The starting design is a nanobody that sits against a NucA/NucB deoxyribonuclease domain-containing protein from Actinomycetes, making most of its contacts through CDR2. Both chains are numbered sequentially, with no antibody numbering scheme.

Target sequence: MKYPETAQHVEEAQSGISWRGEERREQQQPSDLTIDRDGASENRKQSLHGIPTRGAEKLDRDEYPPAMFEEGGLGASVKYIDRSDNRGAGSSMKGQLTGLDNGEHVTVVTG

Starting nanobody: DVQLQASGGGSVQAGGSLRLSCVASQNVLSLKSIGWYRQVPGSQRERVALIGSAIIYNAGSVEGRFTISRDNAKNSIYLQMNNLKPEDSAVYYCRAYRGGYYWGQGTQVTVSS

In silico complex, binder last:
């Protein structure tokens, strides 16, 4: 597993374990997602609202579903994970989605 | 450079199934994505299905009928094509992406009424 903390967050979220920072919630997130890059900034504002950054601890606020999908934003799972893991997984996701347009459907899988 | 070898095409009647294979010269896990495109003479290549380490894409026209999968040990991807229709007839191409696009040779799929 190349990005183990991101993978764990996805598995948790898809199985019914979501996060608001350090707070665990019982909420399932979808695996079938729709690309919407234009909505990403607003989704990020909604999902990260009220969850402080922890940059001094080299933690990022990882979102599932990611903000670039329609299913992101309000209600998304937000978990603190290692910065290097989060940024590597994000770059990998961007590369995997190269050439796909807004409105296209993908399935996010683990492992 | 990535070299891709596609196979598994053939002729079937409508409603039938075929399984396409694509073998990559490099570890498929090192690719950002790999998948299938198809082309009918006189048309542009159309994206059919893609697979990455965490992403699966299927075109709407084949949703529910085609399944892309990966066998990392064999450096291969597959396209299981079920309930084939005459409009699925095309040359199918395997394509990989890693800093650029790499294409395999086509394999012909022909679906008769």
């Amino acid at each position: 597993m190349k990005y183990p903390e991101t993978a764990q967050h996805v598995e948790e979220a898809q199985s019914g374990i979501s996060w608001r920072g350090e707070e665990r919630r019982e909420q399932q997130q979808p695996s079938d997602l729709t690309i919407d890059r234009d909505g990403a900034s607003e989704n990020r504002k909604q999902s990260l609202h009220g969850i402080p950054t922890r940059g001094a601890e080299k933690l990022d606020r990882d979102e599932y579903p990611p903000a670039m999908f329609e299913e992101g934003g309000l209600g998304a799972s937000v978990k603190y994970i290692d910065r290097s893991d989060n940024r590597g997984a994000g770059s990998s996701m961007k590369g995997q989605l190269t050439g796909l347009d807004n409105g296209e459907h993908v399935t996010v899988v683990t492992g | 450079d990535v070299q891709l070898q596609a196979s598994g095409g053939g002729s079937v009647q409508a409603g039938g199934s075929l399984r396409l294979s694509c073998v990559a010269s490099q570890n498929v896990l090192s690719l950002k994505s790999i998948g299938w495109y198809r082309q009918v003479p006189g048309s542009q290549r159309e994206r059919v299905a893609l697979i990455g380490s965490a992403i699966i894409y299927n075109a709407g026209s084949v949703e529910g009928r085609f399944t892309i999968s990966r066998d990392n040990a064999k450096n291969s991807i597959y396209l299981q094509m079920n309930n084939l229709k005459p409009e699925d007839s095309a040359v199918y191409y395997c394509r990989a992406y890693r800093g650029g696009y790499y294409w395999g040779q086509g394999t012909q799929v022909t679906v008769s009424s």

All structures and outcomes here come from computational prediction and may not match real binding.

The site comprises a target helix (Ser92 to Leu97), a loop (Thr98 to Leu100) and a strand (Glu104 to Val108). In CDR2, Ser53, Ala54 and Ile55 hydrogen-bond to the target's Gln96, while the backbones of Ala54 and Ile56 pair with those of target Val109 and Thr107. Ile55 nestles among the target's Met93, Gln96, Leu97 and Val106. Tyr57 lies against target Leu100, Glu104 and Val106 and hydrogen-bonds to Glu104.

Framework Arg47 forms a salt bridge with that same glutamate, hydrogen-bonds to the target's Gly99 backbone and touches its Leu100. Lys32 in CDR1 rests on target Gly95, and Tyr97 in CDR3 on target Thr98. Each mutant is built from and compared with the working design, the best one so far.

With S53T+A54H, predicted affinity falls sharply. The model cannot place this mutant reliably, so its new contacts are unknown. The original serine and alanine are small residues held close to the target's Gln96, and a branched threonine beside a bulky histidine may crowd that arrangement.

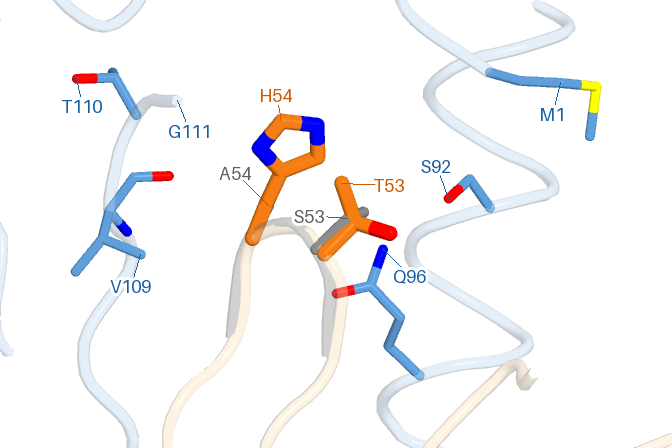
S53T+A54H near target Ser92, Gln96 and Val109, with old side chains in gray, new ones in orange and target residues in blue. The close-ups each come from a single predicted structure, whose polar contacts are dashed; a bond that most other predictions lack is treated as absent in the text.

A54V+I56L+Y57E greatly reduces predicted binding and also leaves the pose uncertain. The first two replacements alter residues that pair with the target backbone. The third removes an aromatic ring and puts a negative charge where the target presents Glu104. Repulsion is plausible, though the three effects cannot be separated.

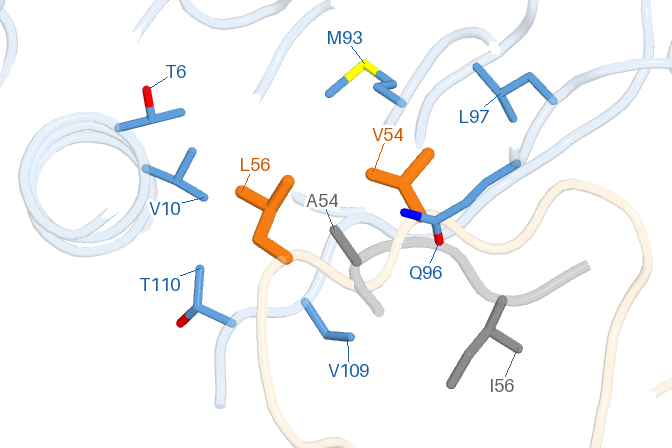
A54V and I56L with target Met93, Gln96, Leu97 and Val109.

Predicted affinity falls for S53L+A54M+I56S. The backbone hydrogen bonds at all three positions survive, Leu53 reaches the target's Lys2 and Tyr3, and Met54 touches its Ala89 and Met93. Leucine, however, cannot make the side-chain hydrogen bond that Ser53 made to target Gln96. The added hydrophobic contact apparently does not repay what the replacements cost.

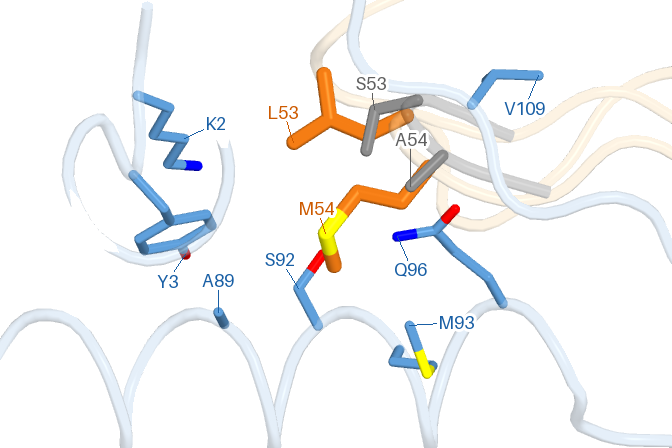
S53L and A54M beside target Lys2, Tyr3, Ala89, Met93 and Gln96.

S33K+G52Y+Y97F brings a steep fall in predicted affinity, with no dependable pose. Ser33 in CDR1 and Gly52 in CDR2 only graze the target's Gln96, and lysine and tyrosine need much more room. Phe97 keeps the ring that met target Thr98 but lacks the hydroxyl. Crowding near Gln96 is one possible explanation.

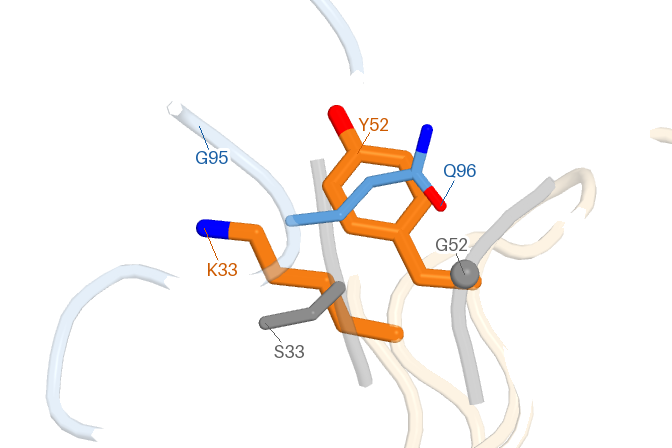
S33K and G52Y next to target Gly95 and Gln96.

For I55V+Y57F, predicted binding is strongly reduced, and no clear binding mode emerges. Both replacements look conservative. Yet valine offers less surface to the hydrophobic patch around target Met93 and Leu97, and phenylalanine has no hydroxyl to bond with target Glu104. Either loss could matter.

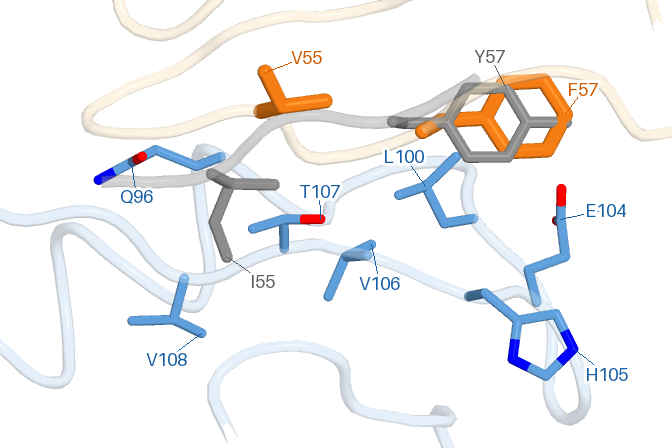
I55V+Y57F overlaid on the working design's pose, with target Gln96, Leu100, Glu104 and Val106.

Y57K on its own makes predicted affinity fall a long way. Lysine could in principle pair with the target's Glu104, but the model finds no trustworthy placement. A flexible, charged chain is probably a poor substitute for the flat ring that covered target Leu100 and Val106.

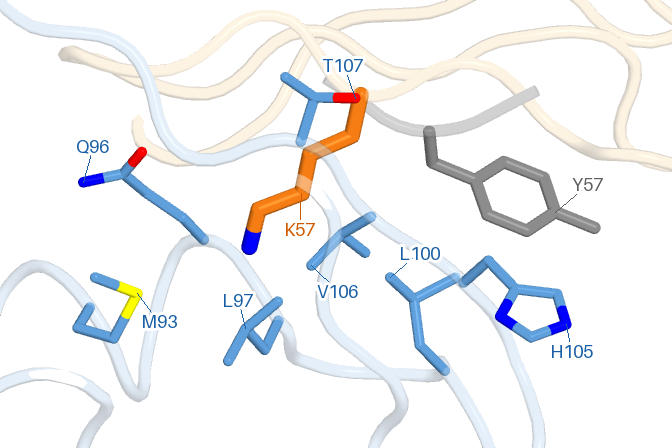
Y57K superimposed on the working design's pose, near target Leu100, His105 and Val106.

Predicted binding is reduced by A54L+I55L+Y101W, whose pose is again unresolved. These replacements enlarge the small residue that pairs with target Val109, reshape its hydrophobic neighbour, and enlarge a CDR3 residue that only brushes target Thr98. Without reliable new contacts, the cause remains open.

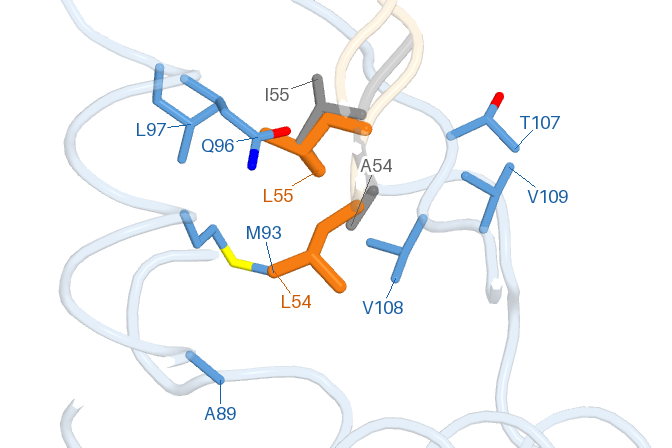
A54L and I55L among target Ala89, Met93, Gln96, Leu97 and Val109.

When I55L is made alone, predicted affinity falls. Leucine keeps the isoleucine's contacts and adds one with the target's Val108, while the binder's Lys32 loses touch with target Gly95. The two isomers branch at different carbons, so leucine may fit the patch in a way that is less favorable for the rest of the interface.

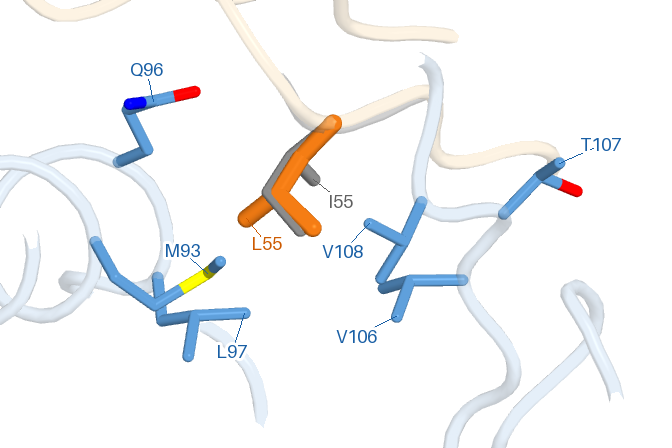
I55L with target Met93, Gln96, Leu97, Val106 and Val108.

G52I+A54V reduces predicted binding markedly, and the complex cannot be modelled with confidence. Two very small residues close to the target's Gln96 become beta-branched ones. Bulk so near the backbone could keep CDR2 from approaching closely enough to make its hydrogen bonds.

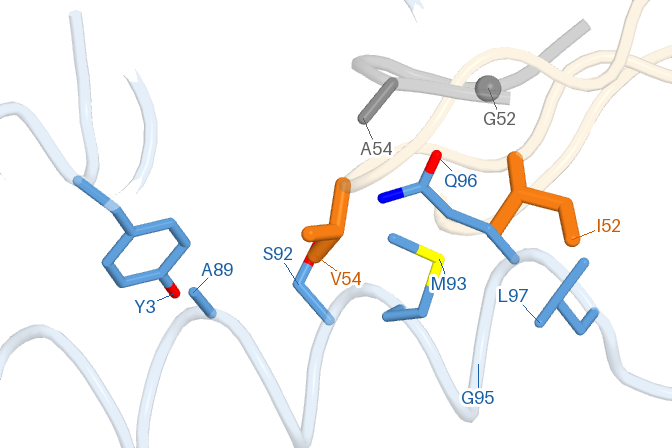
G52I+A54V laid over the working design's pose, facing target Ser92, Met93, Gly95 and Gln96.

With K32E+I55L, predicted affinity rises sharply, and this mutant becomes the working design. Glu32 rests on the target's Gly95 as lysine did, Leu55 again reaches target Val108, and the binder's Ile56 gains contact with target Val109. Since I55L alone was unfavorable, the gain points to K32E. The charge reversal may suit the local electrostatics, but no new salt bridge appears, and the contacts do not explain so large an effect.

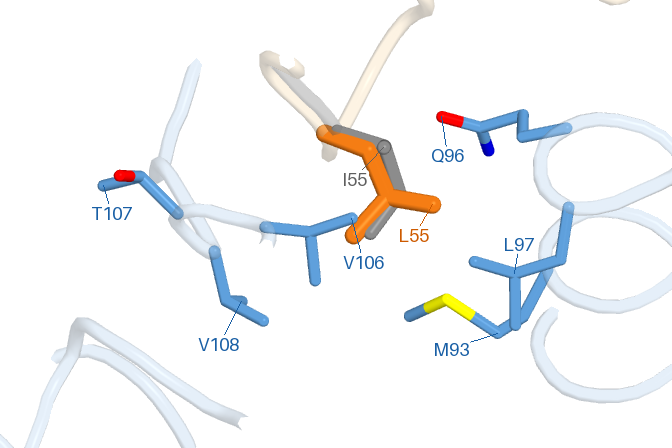
The I55L replacement amid target Met93, Leu97, Val106 and Val108.

In this new background, Y57K greatly reduces predicted binding. This time the contacts can be read: Lys57 forms a salt bridge with the target's Glu104 and still touches its Leu100, but no longer meets Val106. Even a complementary charge seems unable to replace the tyrosine's combination of a rigid ring and a hydrogen-bonding tip.

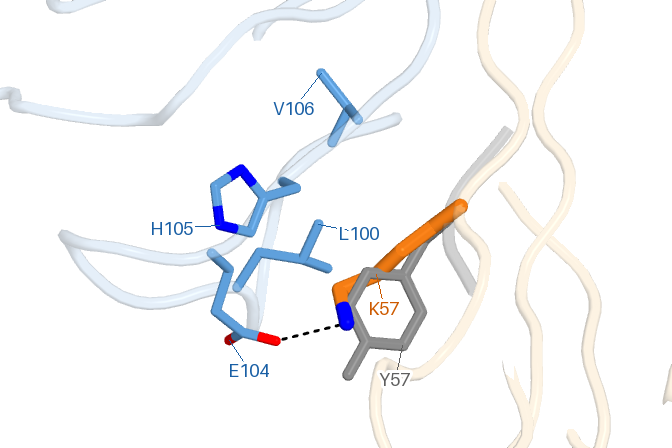
Y57K alongside target Leu100, Glu104, His105 and Val106.

Predicted affinity falls steeply with I56H+Y57I, and the pose becomes uncertain. Histidine puts a polar ring where Ile56 lay against the target's Val109. Isoleucine at 57 stays hydrophobic, but it is shorter than tyrosine and cannot hydrogen-bond to target Glu104 through its side chain.

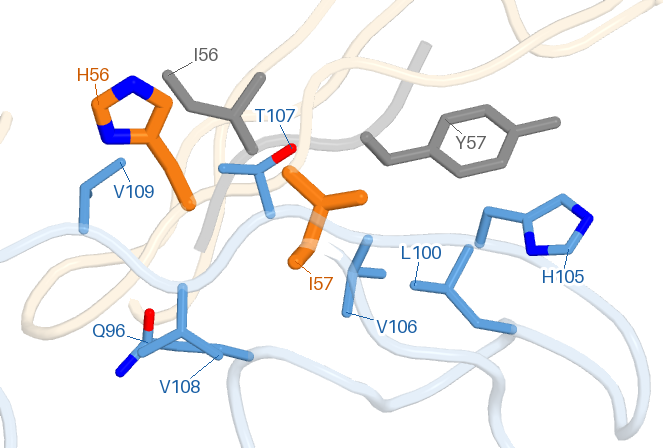
I56H+Y57I placed on the working design's pose, with target Leu100, Val106, Thr107 and Val109.

S53G+Y97E causes a large fall in predicted affinity, and the nanobody shifts on the target. Gly53 gives up the serine's bonds to target Gln96 and merely skims Lys2 and Tyr3. Glu97 finds no stable partner, whereas the tyrosine leaned on target Thr98. Farther away, the binder's Glu32 leaves Gly95, and its Arg47 loses its polar links to Gly99 and Glu104. One or both of the original side chains probably help set the overall orientation.

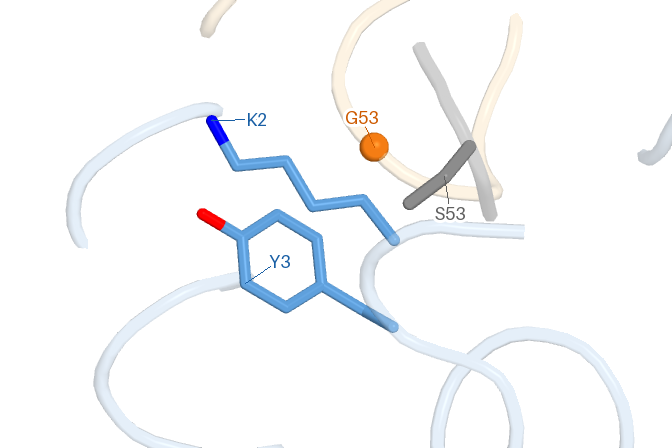
S53G near target Lys2 and Tyr3, with the previous binder overlaid on the mutant's pose.

For I56L+Y57L, predicted binding is much reduced, with no reliable placement. Leucine generally favors an extended strand less than isoleucine does, which could disturb the pairing of position 56 with target Thr107. At 57, it supplies neither the ring nor the hydroxyl that met target Leu100 and Glu104.

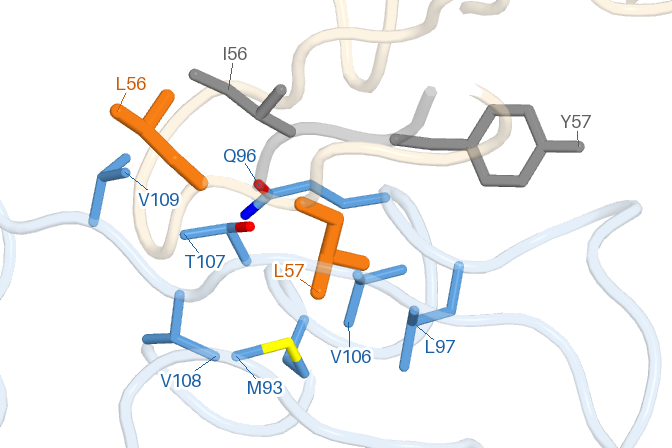
I56L+Y57L superimposed on the working design's pose, near target Val106, Thr107, Val108 and Val109.

A54G+Y57F makes predicted affinity fall considerably. Gly54 retains the backbone bonds to target Gln96 and Val109. Phe57 still lies against target Leu100 and Glu104, but loses the hydrogen bond to Glu104 and the contact with Val106. This suggests that the tyrosine hydroxyl matters, although the added flexibility of glycine may also contribute.

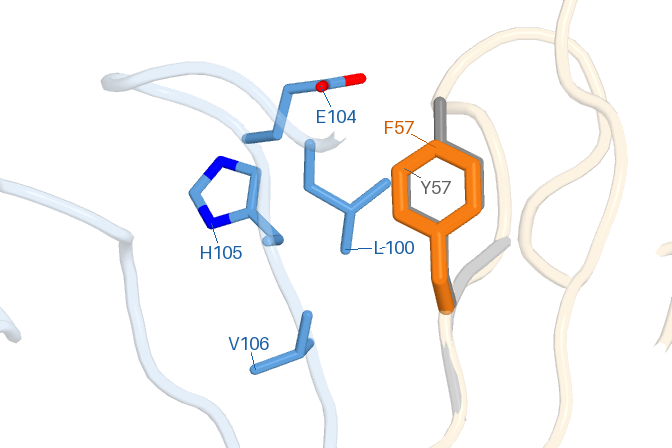
Y57F with target Leu100, Glu104, His105 and Val106.

Predicted binding is heavily reduced by S33Y+S53G+L55F, and the model settles on no clear pose. Tyr33 adds a large ring near the target's Gln96, while Gly53 removes a hydroxyl that bonded to it. Phe55 may also overfill the space that leucine occupied between target Met93, Leu97 and Val106.

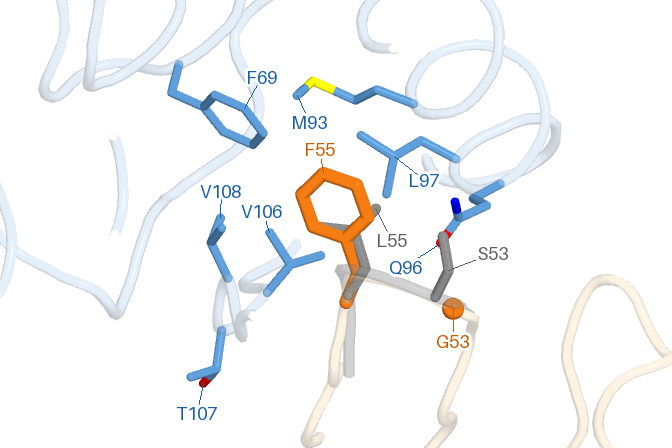
S53G and L55F with target Met93, Gln96, Leu97 and Val106.

With E32D+I56P+Y57W, predicted affinity falls sharply and the placement is unreliable. Proline has no backbone NH and restricts the chain, so it is likely to disrupt pairing with target Thr107. Aspartate also shortens the side chain resting on target Gly95, and tryptophan changes the size and bonding geometry of the ring beside target Glu104.

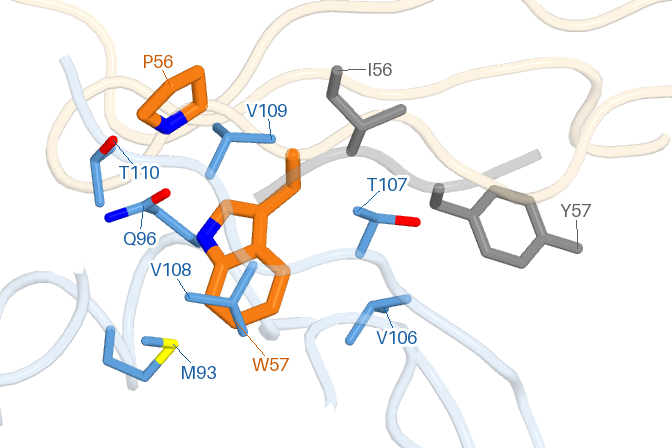
I56P and Y57W overlaid on the working design's pose, along target Val106, Thr107, Val108 and Val109.

L55I improves predicted binding and is carried forward, leaving K32E as the working design's only difference from the start. Ile55 keeps its contacts with target Met93, Gln96 and Leu97, and its backbone bond to Gln96, but gives up the leucine's contacts with Val106 and Val108. Isoleucine is thus preferred whether position 32 holds lysine or glutamate, probably because its shape matters more than the extra reach of leucine.

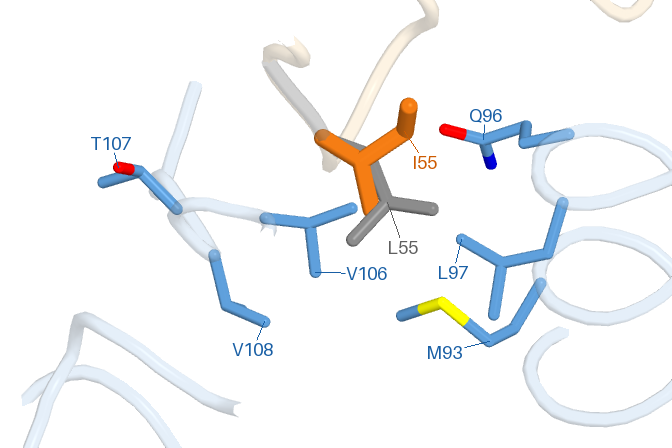
L55I among target Met93, Gln96, Leu97, Val106 and Val108.

Predicted affinity rises with L29E+S33Q+L50Y, and all three replacements are kept. Where serine only grazed the target's Gln96, Gln33 lies against it and hydrogen-bonds to the backbone of Gly95, Gln96 and Thr98. In CDR2, Leu50 had scant contact with target Leu100, whereas Tyr50 rests on both Leu100 and Gln96 and bonds to the Gln96 backbone. The binder's Ile55 regains target Val106 as Tyr57 loses it. Position 29 in CDR1 makes no lasting contact before or after.

Helix ends tend to expose backbone groups, so the new polar side chains are well suited to this spot. They offer a likely explanation, though no replacement is tested separately.

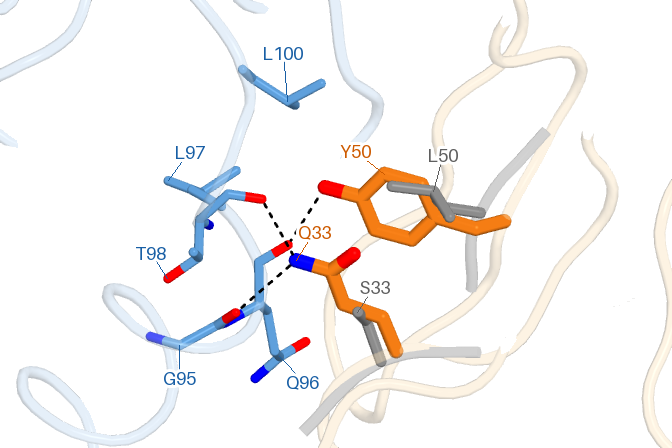
S33Q and L50Y around target Gly95, Gln96, Thr98 and Leu100.

This mutant is the best design overall. It carries L29E+K32E+S33Q+L50Y, its interface is modelled with confidence, and its predicted binding is greatly improved over the start.

Final nanobody: DVQLQASGGGSVQAGGSLRLSCVASQNVESLEQIGWYRQVPGSQRERVAYIGSAIIYNAGSVEGRFTISRDNAKNSIYLQMNNLKPEDSAVYYCRAYRGGYYWGQGTQVTVSS

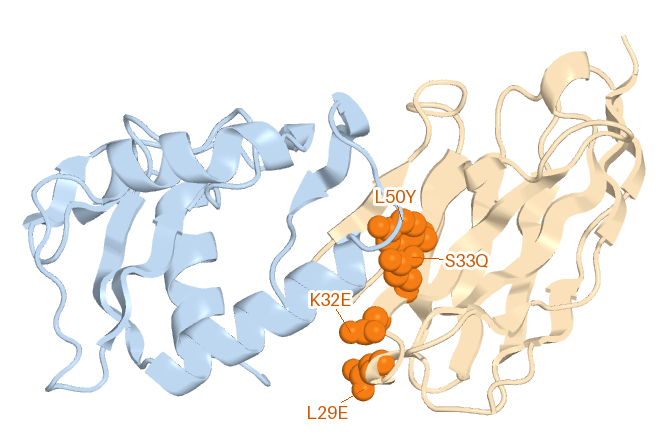
The whole final complex, with the target in pale blue, the binder in pale orange and side chains that differ from the start as orange spheres.

For this target, the predictions favor keeping CDR2 positions 52 to 57 as they began. That means small residues at 52 and 54, serine at 53 to bond with target Gln96, and isoleucine at 55 for the hydrophobic patch. Isoleucine at 56 pairs with the target strand, and tyrosine at 57 both covers target Leu100 and bonds to Glu104. The preferences at 55 and 57 rest on single replacements, while the others are inferred from combinations. The binder's Arg47 and Tyr97 support the interface along the target's loop.

The predicted gains lie around the end of the target helix: glutamate rather than lysine at binder position 32 and, as part of a group, glutamine at 33 and tyrosine at 50 to reach the target backbone. The predictions argue against bulk at 52 to 54, proline in the paired strand, and trading away Tyr57, even for a salt bridge.